# A nanobody against a NifB/NifX family protein

A glutamate on a helix of the target, a NifB/NifX family molybdenum-iron cluster-binding protein from a Marinimicrobia bacterium, met both CDR1 and CDR3 of the starting nanobody. All structures and binding effects described here were predicted by computation, not measured in a laboratory.

Target sequence: MIVCIPSDKNSLDSKVSDVFARCNYFIFFNTENSNVEIVDNSYKDSQSGAGVQATQLVIQKKAKAVIAKSVGPNAERIFSDSGIRIYKAVDGTVKDNIEKLIGNKLEEVSH

Starting nanobody: DVQLVESGGGLVQPGGSLRLSCAASESIVSISNMAWYRQGPGEQRELVAVIFIDGSIYYADSVKGRFTISRDNAKNMVYLLMSNLRPEDTAVYYCNRLLETPWGQGTQVTVSS

Numbering runs sequentially along each chain and follows no antibody scheme. That glutamate, target Glu99, lay in a site with a hydrophobic patch (Phe29, Ile98 and Ile102) and two lysines (Lys95 and Lys105). In the binder's framework, Gln44 hydrogen-bonded to target Asn33 and Asn35, and Leu47 made a backbone hydrogen bond with target Glu32. Each mutant was compared with its parent, the best design up to that point.

## Phe52→Tyr and Ile57→Leu

In CDR2, Phe52 rested against target Ile102 and Gly103, while Ile57 had no lasting target contact. The mutant ranked better and became the parent. Tyr52 hydrogen-bonded to the target backbone at Glu99 and Gly103 and lay against Gly103 and Lys105. Leu57 made no steady contact, so the added hydroxyl probably explained the gain, although neither replacement was tested alone.

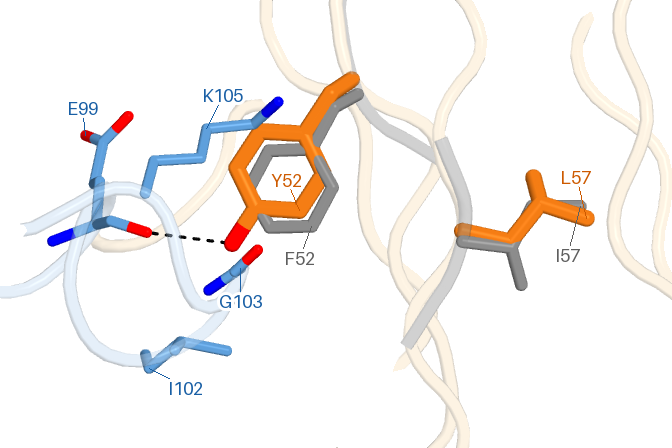
Phe52→Tyr and Ile57→Leu, with old side chains gray, new ones orange, and target Glu99, Ile102, Gly103 and Lys105 blue. Only one of the repeated predictions is pictured each time, with dashes for its possible hydrogen bonds; the discussion ignores those that don't recur across predictions.

## Tyr52→Arg and Leu99→Phe

Binder Tyr52 bonded to the target backbone, and Leu99 in CDR3 nestled among target Phe29, Lys95, Ile98 and Glu99. Predicted binding was greatly reduced. No reliable pose emerged, perhaps because arginine lacked the tyrosine ring or phenylalanine crowded the leucine's niche.

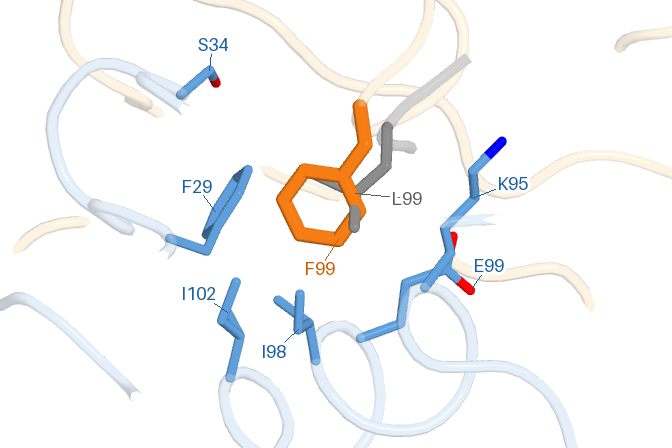
Leu99→Phe with target Phe29, Lys95, Ile98 and Glu99.

## Leu98→Val and Leu99→Asn

Binder Leu98 leaned on target Glu99, and its neighbour Leu99 covered the hydrophobic patch. This pair brought a large predicted loss, and the nanobody could not be placed with confidence. Shortening one leucine and making the other polar probably removed useful nonpolar contact.

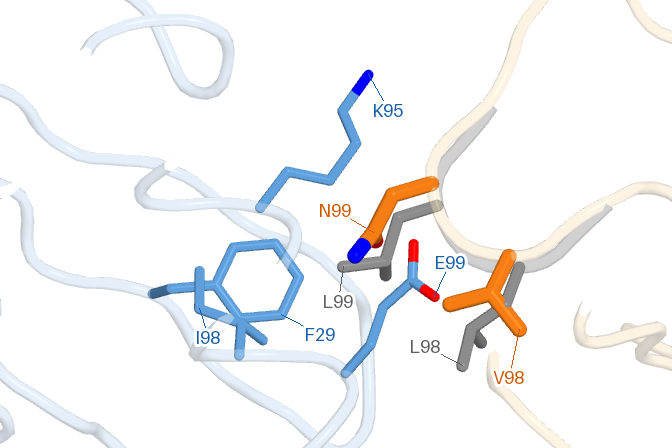
Leu98→Val and Leu99→Asn with target Phe29, Lys95, Ile98 and Glu99.

## Tyr52→His and Tyr58→Trp

Binder Tyr52 bonded to the backbone of target Glu99 and Gly103, while Tyr58, also in CDR2, touched target Ile102. The mutant ranked far worse and had no dependable pose. Histidine may have been too short to make the same bonds, or tryptophan too bulky.

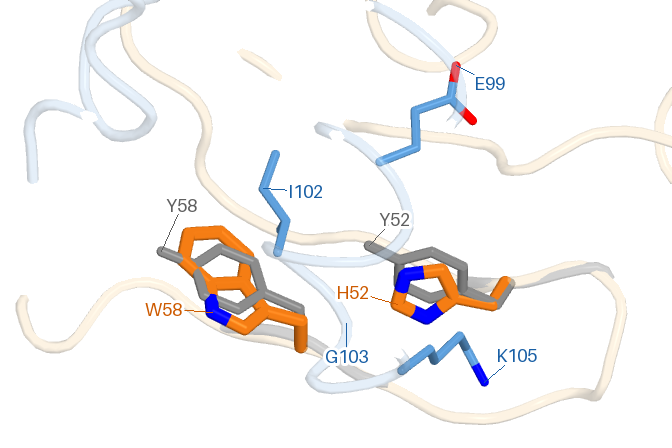
Tyr52→His and Tyr58→Trp with target Glu99, Ile102, Gly103 and Lys105.

## Tyr58→Met and Glu100→Arg

Binder Tyr58 lay on target Ile102, and Glu100 in CDR3 formed a salt bridge with target Lys95. The modelled interface deteriorated sharply. Met58 still touched Ile102, but Arg100 put a positive charge beside the lysine, making repulsion the likelier cause.

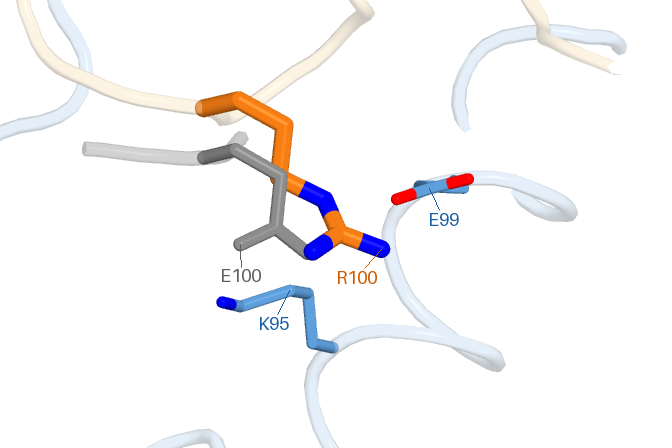
Glu100→Arg with target Lys95 and Glu99.

## Asp54→Ser and Leu98→Phe

Asp54 in CDR2 formed a salt bridge with target Lys105, and binder Leu98 contacted target Glu99. Predicted affinity decreased steeply, and the pose became uncertain. Serine could not supply the negative charge, and the larger phenylalanine may also have fitted poorly.

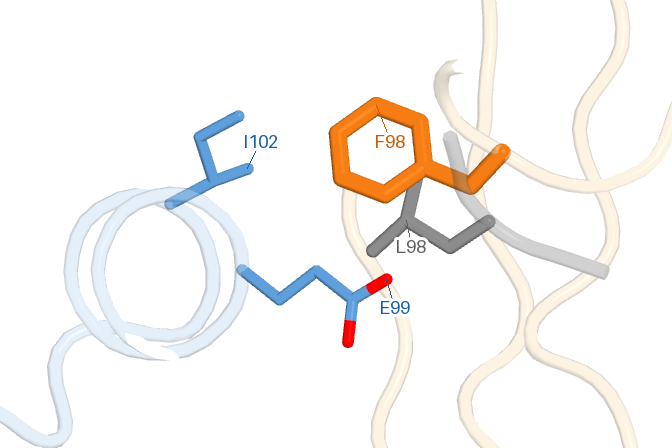
Leu98→Phe with target Glu99 and Ile102.

## Asp54→Gln and Leu98→Arg

The same binder positions, facing target Lys105 and Glu99, received an amide and a positive charge. The result was a large predicted loss, with no trustworthy pose. Arginine could in principle pair with the target glutamate, but any such attraction apparently failed to offset the lost salt bridge or altered packing.

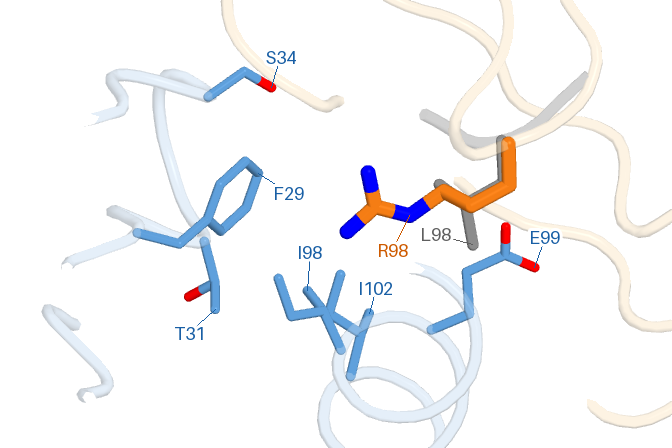
Leu98→Arg with target Phe29, Ile98, Glu99 and Ile102.

## Tyr58→Pro and Leu99→Met

Binder Tyr58 touched target Ile102, while Leu99 reached target Phe29 and Ile98. This mutant ranked much worse than the parent, and its placement was unresolved. Proline may have distorted the binder's strand, and flexible methionine may have filled the niche less well than branched leucine.

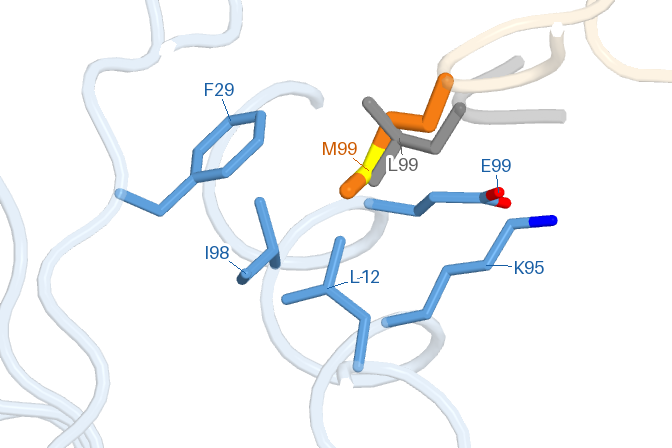
Leu99→Met with target Leu12, Phe29, Lys95 and Ile98.

## Tyr52→Trp and Tyr58→Ile

These binder tyrosines met the end of the target helix, Tyr52 through backbone hydrogen bonds and Tyr58 at Ile102. Predicted binding was strongly reduced, and no convincing complex was found. Tryptophan's extra bulk and lack of a hydroxyl offered one explanation, but this mutant could not separate the two replacements.

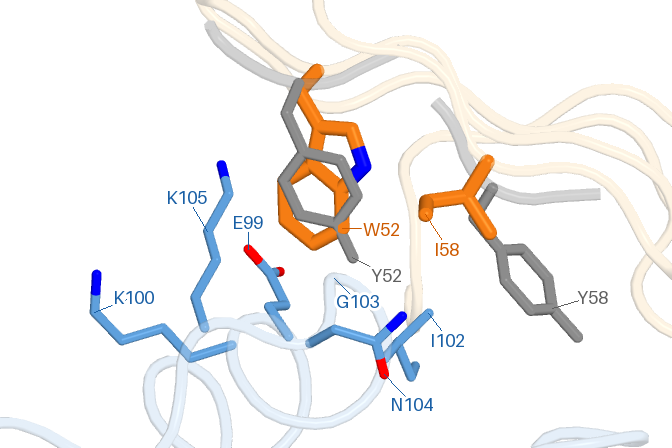
Tyr52→Trp and Tyr58→Ile with target Glu99, Ile102, Gly103 and Lys105.

## Asn33→His and Leu57→Thr

The binder's Asn33, in CDR1, hydrogen-bonded to target Glu99, whereas Leu57 had no regular partner on the target. A large predicted loss followed, leaving the pose in doubt. Histidine may have disturbed the hydrogen bond, though threonine could also have affected CDR2 indirectly.

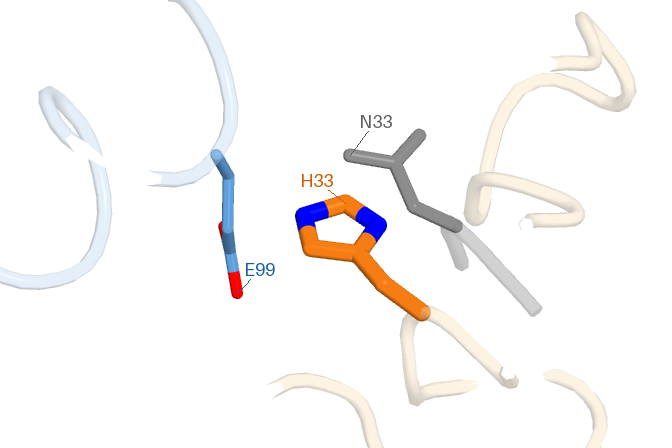
Binder Asn33→His with target Glu99.

## Asp54→Tyr and Leu99→Ile

Binder Asp54 paired with target Lys105, and Leu99 sat against target Phe29 and Ile98. Predicted affinity decreased greatly, with no reliable pose to inspect. Tyrosine removed the charge needed for the salt bridge, so the result did not establish whether the milder isoleucine replacement was tolerable.

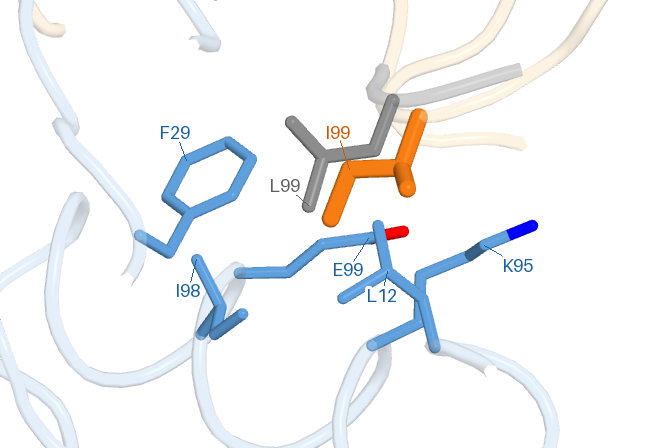
Leu99→Ile with target Leu12, Phe29, Lys95 and Ile98.

## Leu99→Lys and Glu100→Leu

In the parent, Leu99 occupied the hydrophobic patch and Glu100 paired with target Lys95. The mutant ranked far worse. It adopted a different pose, in which Lys99 had no persistent contact and Leu100 lay against target Asn33 and Asn35. Exchanging nonpolar and charged character at both positions probably undid the original CDR3 fit.

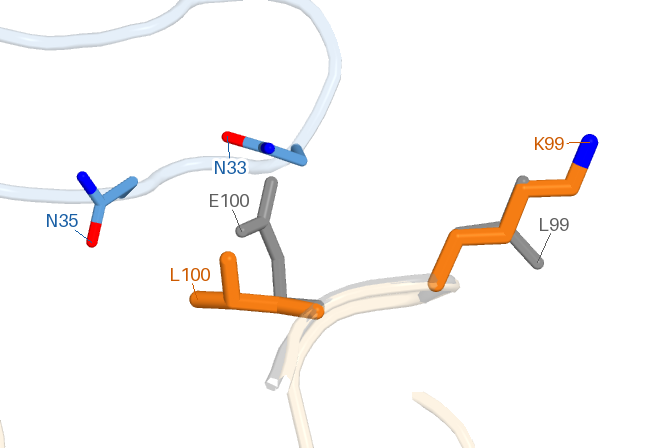
Leu99→Lys and Glu100→Leu with target Asn33 and Asn35.

## Leu98→Gly and Leu99→Glu

Both binder leucines touched target Glu99, and Leu99 also reached target Phe29, Lys95 and Ile98. The predicted loss was large, and the nanobody found no well-defined position. Glycine removed a side chain, while the new glutamate probably suited neither the hydrophobic patch nor the target's nearby negative charge.

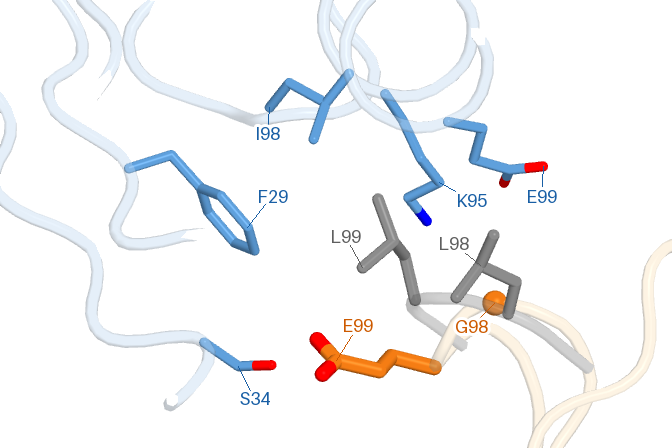
Leu98→Gly and Leu99→Glu with target Phe29, Lys95, Ile98 and Glu99.

## Ser56→Thr and Tyr58→Ile

In CDR2, Ser56 hydrogen-bonded to target Lys105 and Tyr58 rested on target Ile102. The modelled interface improved, and this mutant became the parent. Thr56 kept the hydrogen bond, Ile58 touched target Gly103 as well as Ile102, and binder Tyr52 gained packing against target Glu99. The two β-branched residues may together have seated CDR2 more snugly. The result also suggested that tryptophan had been the main liability in the earlier mutant containing Ile58.

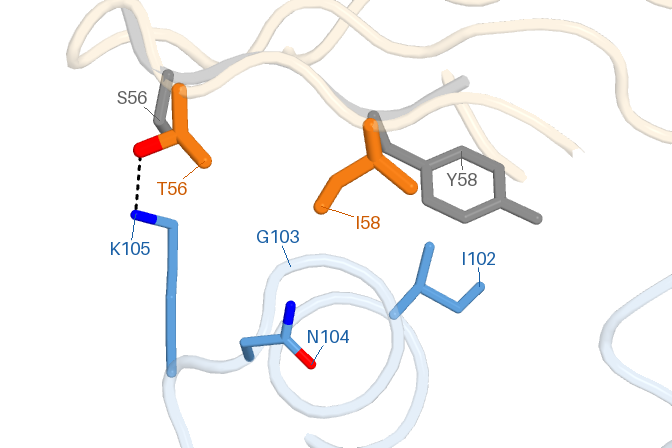
Ser56→Thr and Tyr58→Ile with target Ile102, Gly103, Asn104 and Lys105.

## Asp54→Ala and Leu98→Tyr

In the new parent, Asp54 still paired with target Lys105 and Leu98 still touched target Glu99. Predicted binding was much reduced, and no pose was well supported. As in the other Asp54 mutants, the missing charge was a plausible cause, though the aromatic ring may have contributed.

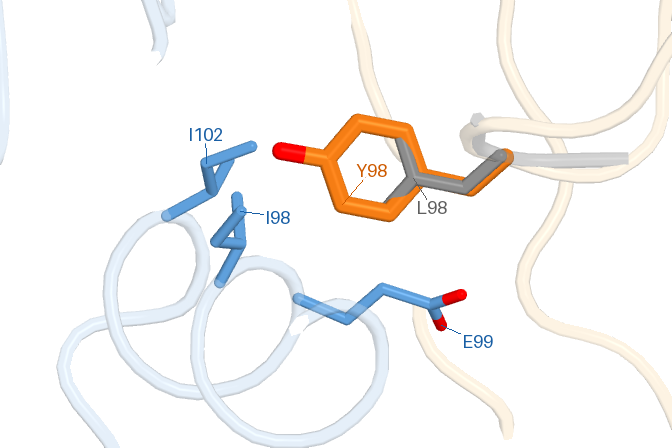
Leu98→Tyr with target Ile98, Glu99 and Ile102.

## Leu98→Phe and Glu100→Asn

Binder Leu98 lay against target Glu99, and Glu100 bridged to target Lys95. The modelled interface deteriorated markedly. Phe98 contacted target Glu99 and Ile102, but Asn100 only grazed Lys95, and binder Gln44 lost its hydrogen bond to target Asn35. The extra packing apparently did not compensate for the lost polar interactions.

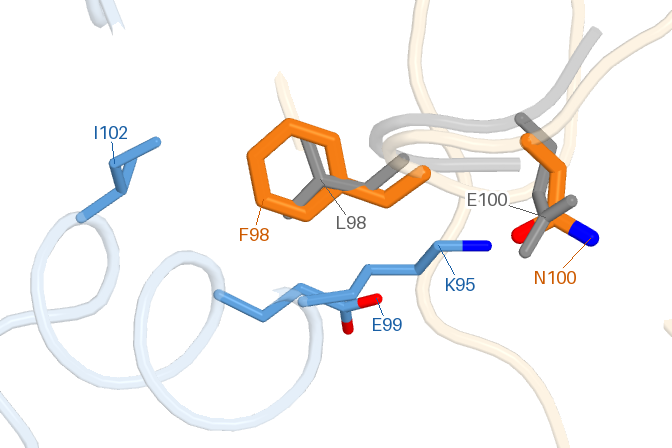
Leu98→Phe and Glu100→Asn with target Lys95, Glu99 and Ile102.

## Val50→Leu and Leu99→Gln

Val50 in CDR2 just brushed target Ile102, while binder Leu99 sat against target Phe29 and Ile98. The mutant ranked far worse and could not be positioned reliably. A polar amide probably matched the hydrophobic patch poorly, and the larger Leu50 may have added crowding.

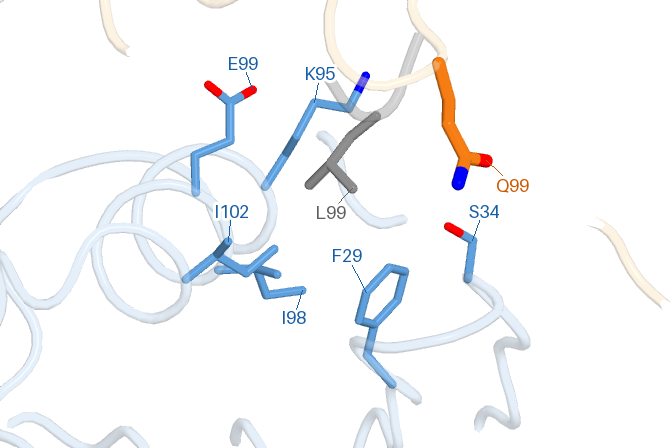
Leu99→Gln with target Phe29, Lys95, Ile98 and Glu99.

## The design with Phe52→Tyr, Ser56→Thr, Ile57→Leu and Tyr58→Ile

The best design carried these four CDR2 replacements. It ranked far better than the starting nanobody, and its interface was predicted with moderate confidence.

Final sequence: DVQLVESGGGLVQPGGSLRLSCAASESIVSISNMAWYRQGPGEQRELVAVIYIDGTLIYADSVKGRFTISRDNAKNMVYLLMSNLRPEDTAVYYCNRLLETPWGQGTQVTVSS

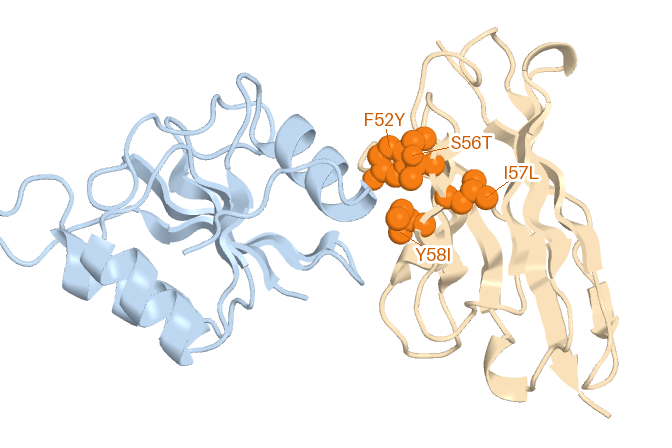
The whole final complex, with the target pale blue, the binder pale orange and side chains that differ from the start as orange spheres.

Because replacements always came in pairs, the preference at any one position remained an inference. The predictions favored an acidic binder residue opposite each target lysine, with Asp54 at Lys105 and Glu100 at Lys95. They also favored leucines at binder positions 98 and 99, the latter covering target Phe29 and Ile98. At the end of the target helix, the preferred combination was Tyr52 for backbone hydrogen bonds, a small hydroxyl side chain at 56 and a compact hydrophobic one at 58. Binder Asn33, Gln44 and Leu47 supplied further hydrogen bonds.

The predictions argued against removing either acidic charge, placing polar or charged groups at binder position 99, changing the size of Leu98, or exchanging Tyr52 for arginine, histidine or tryptophan.